User: What chemical problem does this site on the STAS/SEC14 domain-containing protein from Malikia pose for a minibinder?

Model: The site is mostly helical, with alanine and glycine lying among larger nonpolar, polar and charged residues. A binder has to fit against those small side chains while accommodating their neighbours. All structures and binding outcomes here are computed rather than measured.

User: The target sequence is: MPCEIIWEHKGVLKRLSGHVSADEFVRSVEAIQADPRFDDIRYVINDFSHVSSHELDADLLQELAAIQYGAQASNPQVRAVYAGLKNDPELAQLLQSILIGSKRSVYRVALFDTLPQARDWLQGEMRSAWRSGLGTRASTG

The 80-residue starting binder, our initial parent sequence, is: MFSLRNLIIAIAQMAKRAKNLKKLDKALEKLAEDYPDLDPEAQEILKEAFDIARERIRDRPIDNEDIDEILERIIRRFFA

This is the structural model for those sequences.
């Protein structure tokens, strides 16, 4: 199964493997966004650790950016995470330039060489958000 | 950064997720704020999306047929 969708308590792990076609990747994005749970999640992890080949090119990523921009109308806080990029620096550069490089994007995107690194970052993000909430309450109090 | 096609895709997804015309207008205003340097052709597409939404969709949930109508009208006006 090239795109396995695993729902977690606060997010989605998308396990990708083998050959990932453009159509399969887009369908996985649409399936997650159509699920009623989408509005409540805080992250989607795209794990490329077991991918041998893929069809993610610049045109597809630009289309995905537009799809994700529109979908953020109902979940502006969700983070798109791309992990397992250690052996694919060309994809990492393409993701960086298209999905991260625009200051006008409101969809939060982060890239990591490994899934454990992505998980560590997400834990830090959730702790930082909690700390900011406490700081905000203290400053207004 | 959006091509004209991708701008239309973003607008269609916003329409799909909006509950009513007021929320769609708010989402379109946000898009205009996020991309203030759209070229004139892109600005016309955004304005047409506003006009179509206000004409066709009043105080009801937007469905896939509404999205298809928006896209068909825009394509007919700007790419026919």
């Amino acid at each position: 199964m090239p795109c396995e969708i695993i729902w977690e308590h606060k997010g989605v792990l998308k396990r990708l493997s083998g050959h990932v076609s453009a159509d399969e990747f887009v369908r996985s994005v649409e399936a997650i966004q159509a699920d009623p749970r989408f509005d409540d999640i805080r992250y989607v992890i795209n794990d490329f650790s077991h991918v041998s080949s893929h069809e993610l090119d610049a045109d597809l990523l630009q289309e995905l950016a537009a799809i994700q921009y529109g979908a953020q109308a109902s979940n502006p806080q969700v983070r798109a995470v791309y992990a397992g990029l250690k052996n694919d620096p060309e994809l990492a550069q393409l993701l960086q330039s298209i999905l991260i490089g625009s200051k006008r994007s409101v969809y939060r995107v982060a890239l990591f060489d490994t899934l454990p690194q992505a998980r560590d970052w997400l834990q830090g993000e959730m702790r930082s958000a909690w700390r900011s909430g406490l700081g905000t309450r203290a400053s207004t109090g | 950064m959006f091509s004209l096609r991708n701008l239309i895709i973003a607008i269609a997804q916003m329409a799909k997720r909006a509950k009513n015309l007021k929320k769609l207008d708010k989402a379109l205003e946000k898009l205009a704020e996020d991309y203030p340097d759209l070229d004139p052709e892109a600005q016309e597409i955004l304005k047409e999306a506003f006009d179509i939404a206000r004409e066709r969709i009043r105080d009801r949930p937007i469905d896939n047929e509404d999205i298809d109508e928006i896209l068909e009208r825009i394509i007919r006006r700007f790419f026919a």

Binder M1, in the N-terminal loop, makes no lasting contact with the target. How is predicted binding affected by M1S?

Model: Negatively, so the parent sequence stays. Serine makes no lasting contact either, and the contacts leave the decline unexplained.

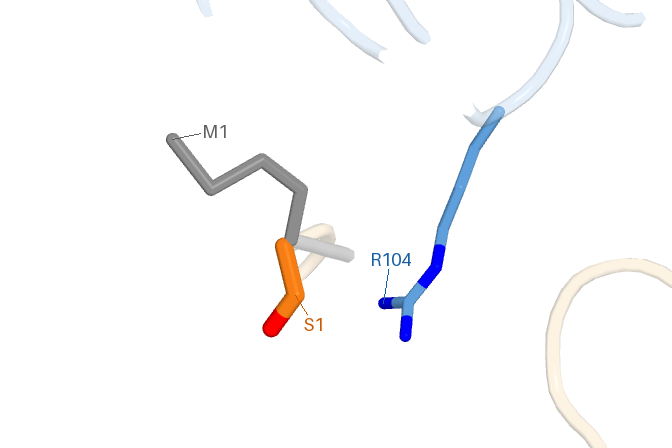
M1S near target R104, with the old side chain in gray, the new one in orange and target residues in blue. Each close-up shows one of several predicted models, with close polar atoms joined by dashes; some don't hold up in repeat predictions, and the text doesn't count them.

User: On binder helix 1, R5 forms a salt bridge with target E63, while R17 pairs with target D39, hydrogen-bonds to S74 and the Q33 backbone, and packs against Q33, F38 and A71. On helix 2, K30 grazes target Y69 and V106, while D34 lies against both and hydrogen-bonds to Y69 and, through backbone, R104. Tell me if R5Q+R17W+K30G+D34E compromises predicted binding.

Model: Yes, it is severely compromised, and the variant has no reliable placement on the target. Losing the salt bridges and putting glycine in a helix could both hurt, but the mutations cannot be judged separately.

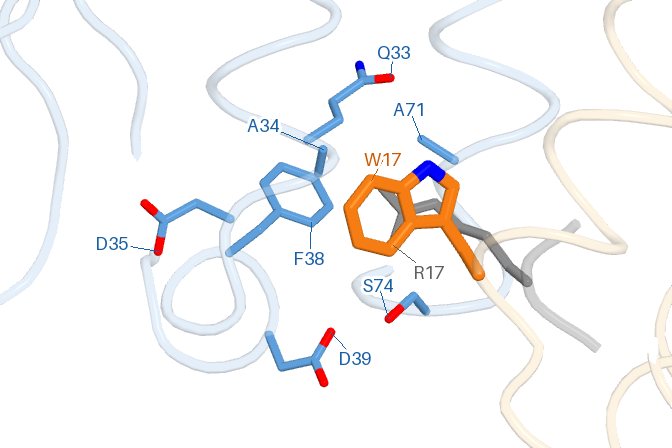
R17W with target Q33, F38, D39, A71 and S74.

User: Binder N6, in helix 1, rests against target A66. Characterise the predicted binding outcome of N6G.

Model: Impaired binding, with no dependable model of the complex. Glycine has no side chain to cover A66 and may also loosen the helix.

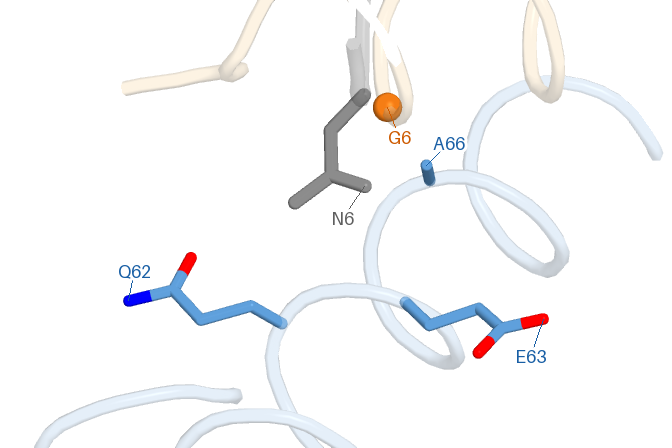
N6G with target Q62, E63 and A66.

User: Binder L31, in helix 2, packs against target Y69. What does L31Q do to predicted binding?

Model: It weakens it greatly, leaving the binder's position uncertain. A polar amide is probably a poor substitute for a hydrophobic group against the tyrosine ring.

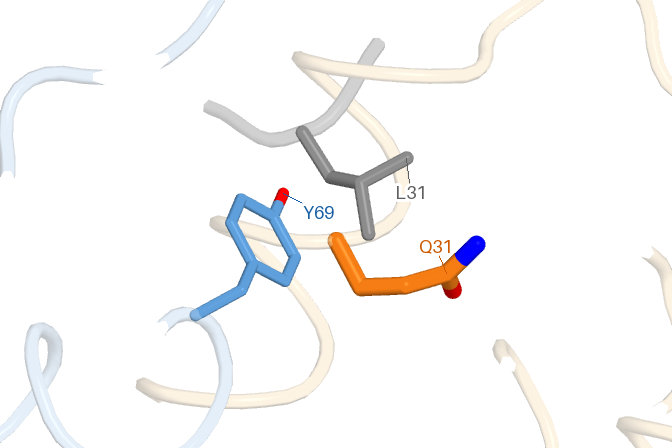
L31Q with target Y69.

User: Binder F2, in the N-terminal loop, lies against target A66 and Y69. Does F2Y compromise predicted binding?

Model: Yes, badly, and no convincing arrangement emerges. Tyrosine adds only a hydroxyl, so this spot may lack the room or a hydrogen-bond partner for it.

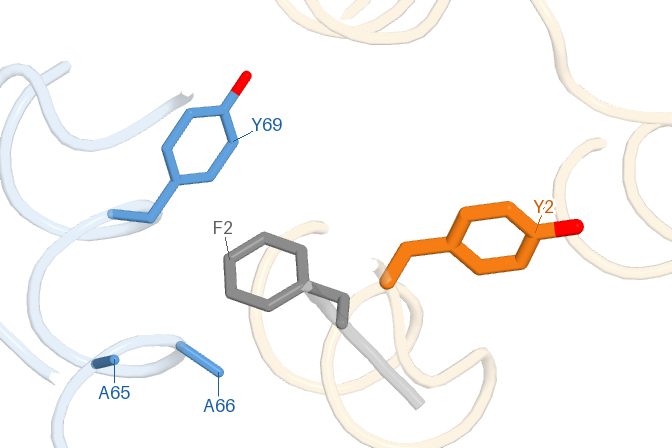
F2Y with target A65, A66 and Y69.

User: Back to binder R17, which reaches target Q33, F38, D39, A71 and S74. What is the predicted outcome of R17S?

Model: Impaired binding, without a trustworthy docked structure. Serine is probably too short to span those residues.

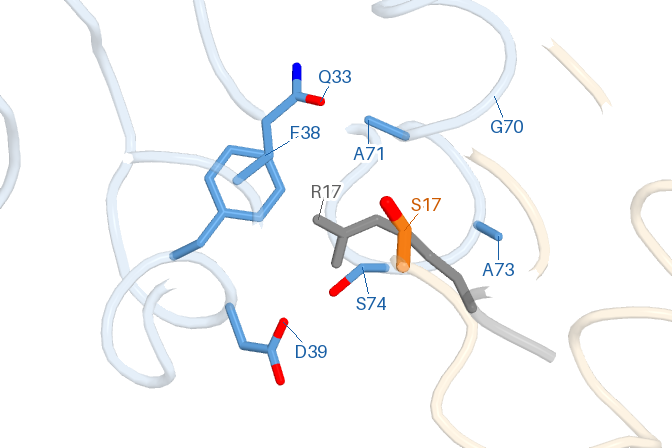
R17S with target Q33, F38, D39, A71 and S74.

User: And how is predicted binding affected by R17K, replacing that same arginine and its salt bridge to target D39?

Model: Negatively again, and the placement is unresolved, so the parent sequence is still the starting one. Lysine keeps the positive charge, which suggests charge alone is insufficient. Arginine's flat end, able to pack and hydrogen-bond in several directions, may matter more.

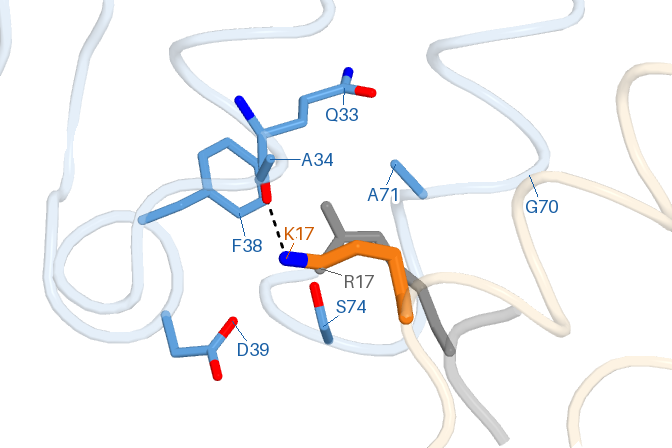
R17K with target Q33, F38, D39, A71 and S74.

User: Besides R17, binder helix 1 carries M14, against target G70, and K16, with no regular partner. Binder Y35, in a loop, touches target Y69 and R104. Tell me if M14L+K16F+R17H+Y35F compromises predicted binding.

Model: It doesn't; it strengthens it, and this variant becomes the parent sequence. L14 covers target Y69 as well as G70, and F16 reaches target A34. H17 lacks the D39 salt bridge but hydrogen-bonds to target Q33 and S74, packing against them and G70, A71 and A73. F35 holds no persistent contact.

Elsewhere, binder F2 gains target A65 and binder K19 hydrogen-bonds to target S74, while binder I9 leaves target I67. A flat, polar ring and broader nonpolar coverage plausibly suit this surface, though no single mutation can take the credit.

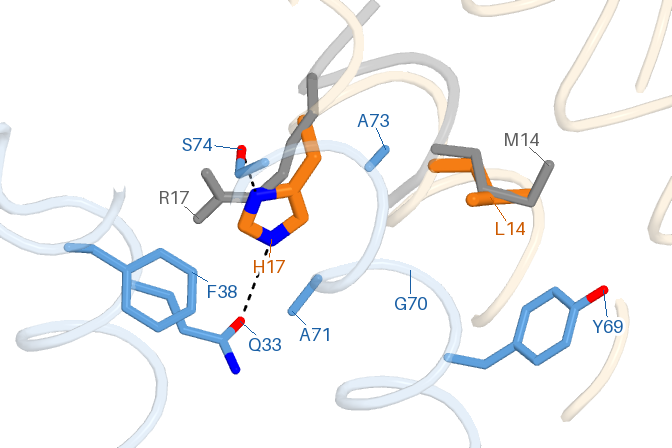
R17H and M14L with target Q33, Y69, G70, A71, A73 and S74.

User: Binder F2 now touches target A65, A66 and Y69. Binder A10, in helix 1, meets A66, L14 meets Y69 and G70, and L31 meets Y69. Characterise the predicted outcome of F2Q+A10V+L14E+L31I.

Model: Heavily impaired binding, with no credible placement. Putting polar glutamine and charged glutamate on a nonpolar patch is a likely cost, but the branched valine and isoleucine could also fit badly.

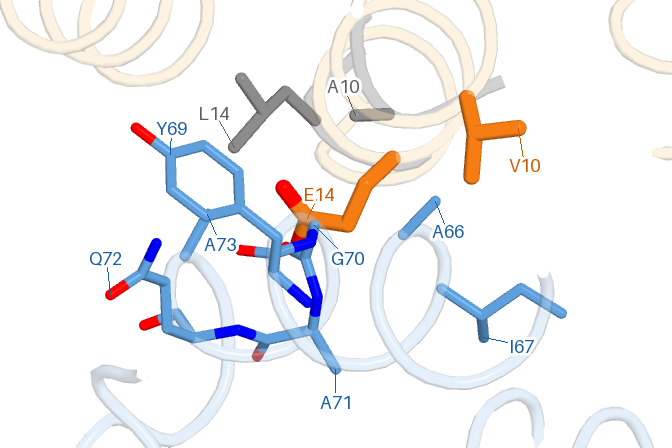
L14E and A10V laid onto the parent sequence's pose, with target A66, Y69 and G70.

User: Binder D34 hydrogen-bonds to target Y69, which binder F2 also touches along with A65 and A66. How does predicted binding respond to F2I+D34L?

Model: Very negatively, and the model cannot settle on an arrangement. Leucine's side chain cannot hydrogen-bond, and isoleucine lacks phenylalanine's broad face. Either loss might be responsible.

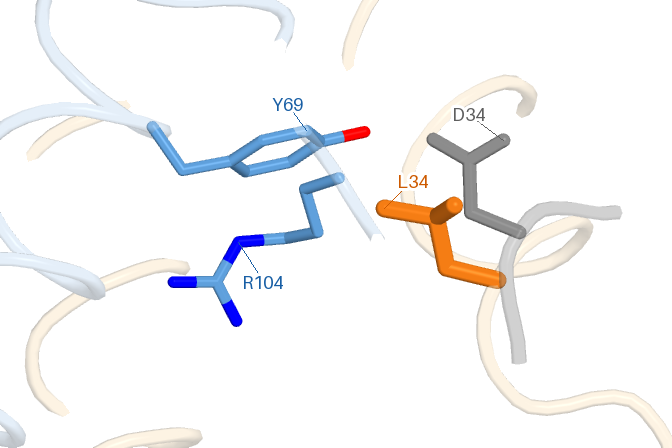
D34L with target Y69 and R104.

User: Binder Q13, in helix 1, touches target I67, L14 covers Y69 and G70, and H17 hydrogen-bonds to Q33 and S74. Binder K19, in a loop, pairs with target D39 and hydrogen-bonds to S74. Does Q13L+L14W+H17A+K19T compromise predicted binding?

Model: Yes, drastically, with no reliable view of the interface. The variant removes polar groups that engage Q33, D39 and S74, and tryptophan may crowd the target helix. Their shares of the damage are unknown.

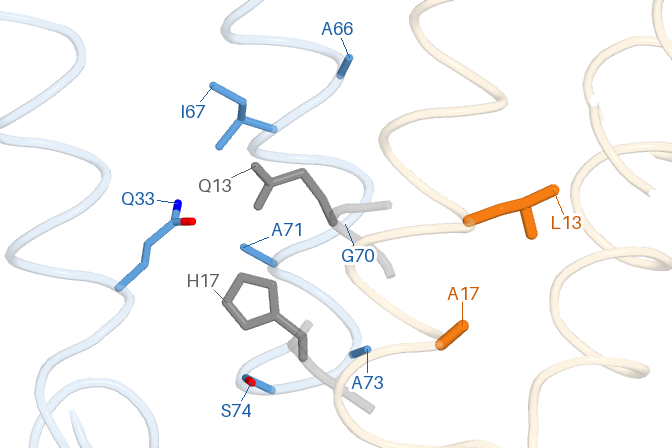
H17A and Q13L laid onto the parent sequence's pose, with target Q33, I67, G70, A71 and S74.

User: Take binder Q13 alone, against target I67. Characterise the predicted binding outcome of Q13H.

Model: Improved binding, and the mutation joins the parent sequence. H13 still touches target I67. Binder H17 gains target F38, while binder R5 loses its salt bridge to target E63. The ring may pack better while remaining polar, but these mixed changes offer no clear explanation.

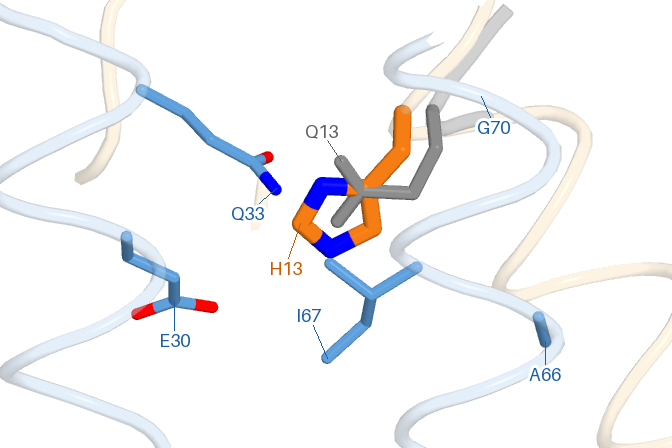
Q13H with target E30, Q33 and I67.

User: Binder F2 sits on target A65, A66 and Y69, and binder A10 now touches both A66 and Y69. How is predicted binding affected by F2Y+A10Q?

Model: Negatively, by a wide margin. Q10 keeps alanine's partners, but Y2 leaves its patch and only brushes target R104. F2Y was already damaging alone in the starting design, making it the likelier cause, although glutamine may also be too large.

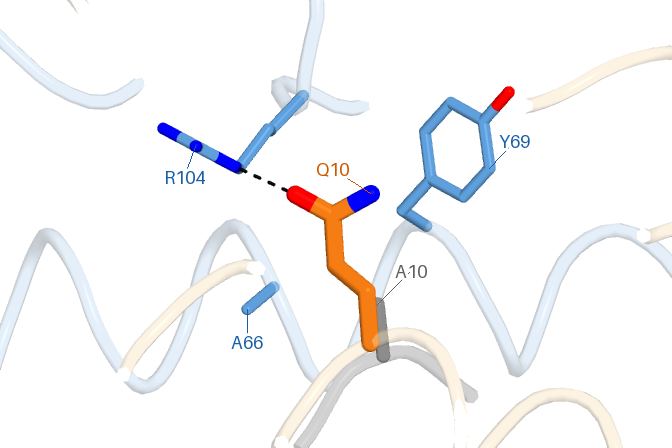
A10Q with target A66, Y69 and R104.

User: Binder M1 now skims target S102, and binder N64, in helix 4, skims target E30. Tell me if M1S+N64L compromises predicted binding.

Model: It doesn't; it strengthens it, and both mutations enter the parent sequence. L64 packs against target E30 and A34, while S1 has no stable partner. Binder H17 loses its contact with target F38 and its backbone hydrogen bond with S74.

Leucine probably helps by covering the alanine and the glutamate's carbon chain. M1S alone was unfavorable earlier, which supports that reading, but N64L is never tested by itself.

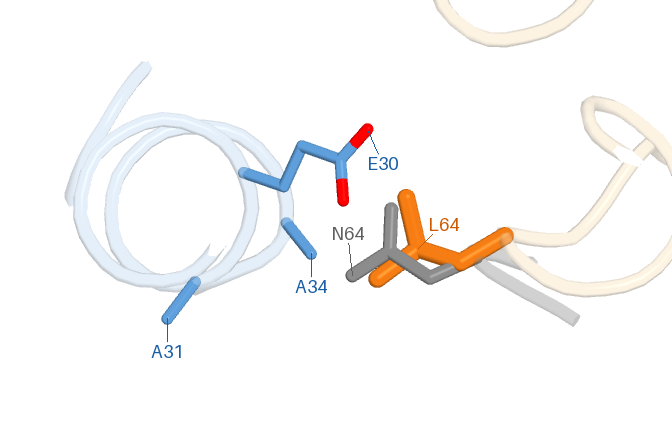
N64L with target E30, A31 and A34.

User: Binder L31 still packs against target Y69. What is the predicted outcome of L31F?

Model: Improved binding, so F31 is carried forward. It keeps the Y69 contact, while binder R5 regains its salt bridge to target E63 and binder H17 again touches target F38. An aromatic ring probably offers the tyrosine a broader nonpolar surface, consistent with glutamine's poor showing here.

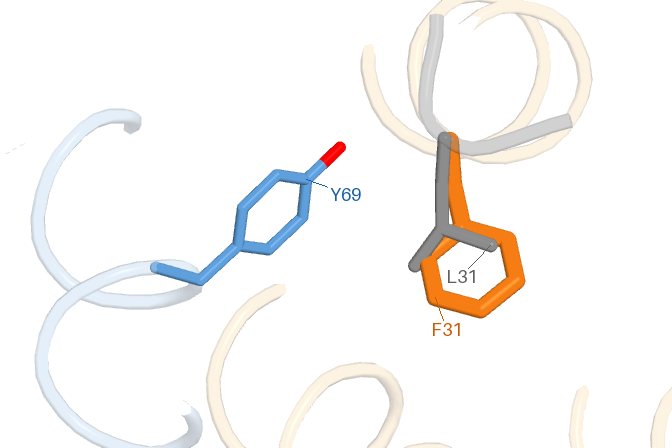
L31F with target Y69.

User: Binder H13 now lies against target E30 and I67. How is predicted binding affected by H13L?

Model: Very negatively, so histidine stays. L13 keeps target I67 and gains G70 but loses E30, while binder H17 recovers its backbone hydrogen bond with target S74. Since glutamine and histidine both serve here, the position may need some polarity beside the target's glutamate.

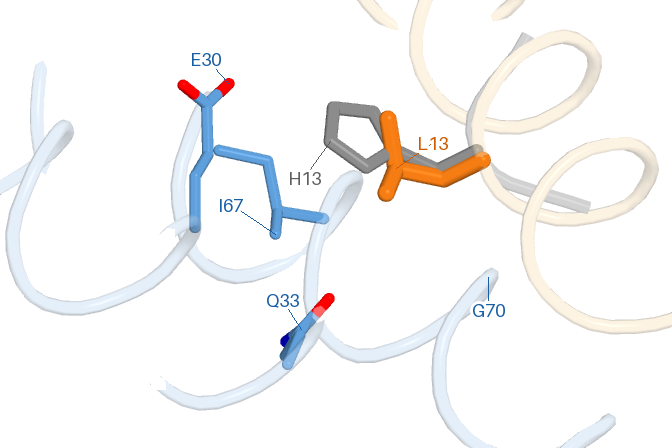
H13L with target E30, Q33, I67 and G70.

User: Binder L14 covers target Y69 and G70. Does L14F compromise predicted binding?

Model: Yes, it does, and leucine is retained. F14 keeps those partners and adds target Q72 and A73, and binder K30 also reaches Q72, so the contacts alone do not explain the decline. Possibly the bigger ring keeps the binder from seating closely over the glycine.

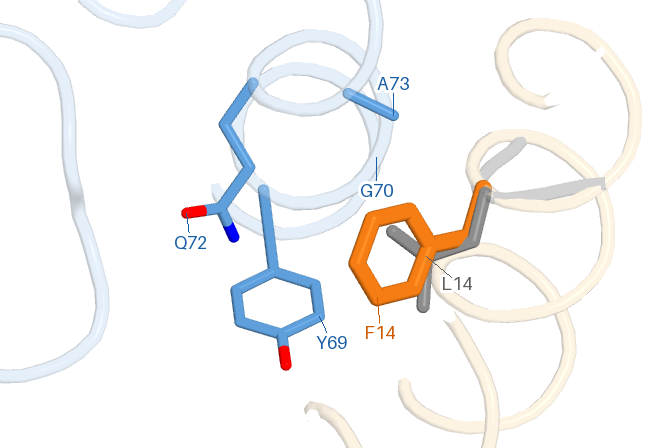
L14F with target Y69, G70, Q72 and A73.

User: Which design comes out best overall?

Model: The current parent sequence, carrying M1S+Q13H+M14L+K16F+R17H+L31F+Y35F+N64L. It is predicted to bind far better than the starting design, with a confidently modelled interface.

Its sequence is: SFSLRNLIIAIAHLAFHAKNLKKLDKALEKFAEDFPDLDPEAQEILKEAFDIARERIRDRPIDLEDIDEILERIIRRFFA

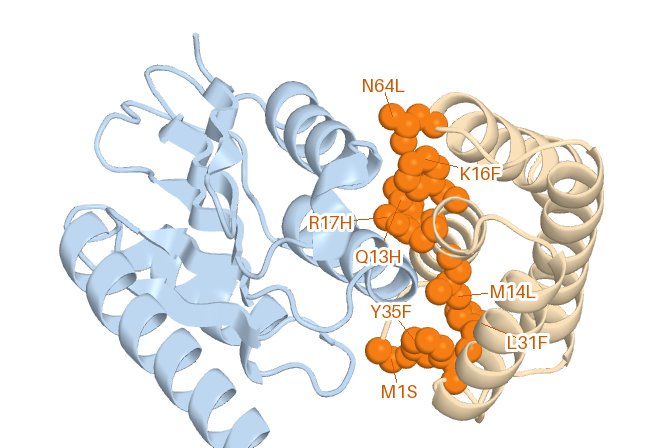
The whole final complex, with the target in pale blue, the binder in pale orange and side chains that differ from the start as orange spheres.

User: What does this target want from a binder?

Model: The predictions favor close, largely nonpolar packing along the target helix bearing A66, Y69 and G70. On the binder, that means phenylalanine at 2 and 31 and a medium-sized hydrophobic residue such as leucine at 14, with N6, I9 and A10 covering target A66. Binder F16, F35 and L64 extend the packing to target A34, R104 and E30 respectively, though each arrived alongside other mutations.

They also favor flat, polar side chains at binder 13 and 17: histidine between target E30 and I67, and histidine hydrogen-bonding to target Q33 and S74. The best model keeps binder R5 paired with target E63, D34 bonded to Y69 and R104, and K19 bonded to S74, although their individual worth is untested.

The predictions argue against tyrosine at binder position 2, glycine at 6, leucine at 13, phenylalanine at 14, serine or lysine at 17, and glutamine at 31. Extra bulk or hydrophobicity is favored only where it suits the neighbouring target residues.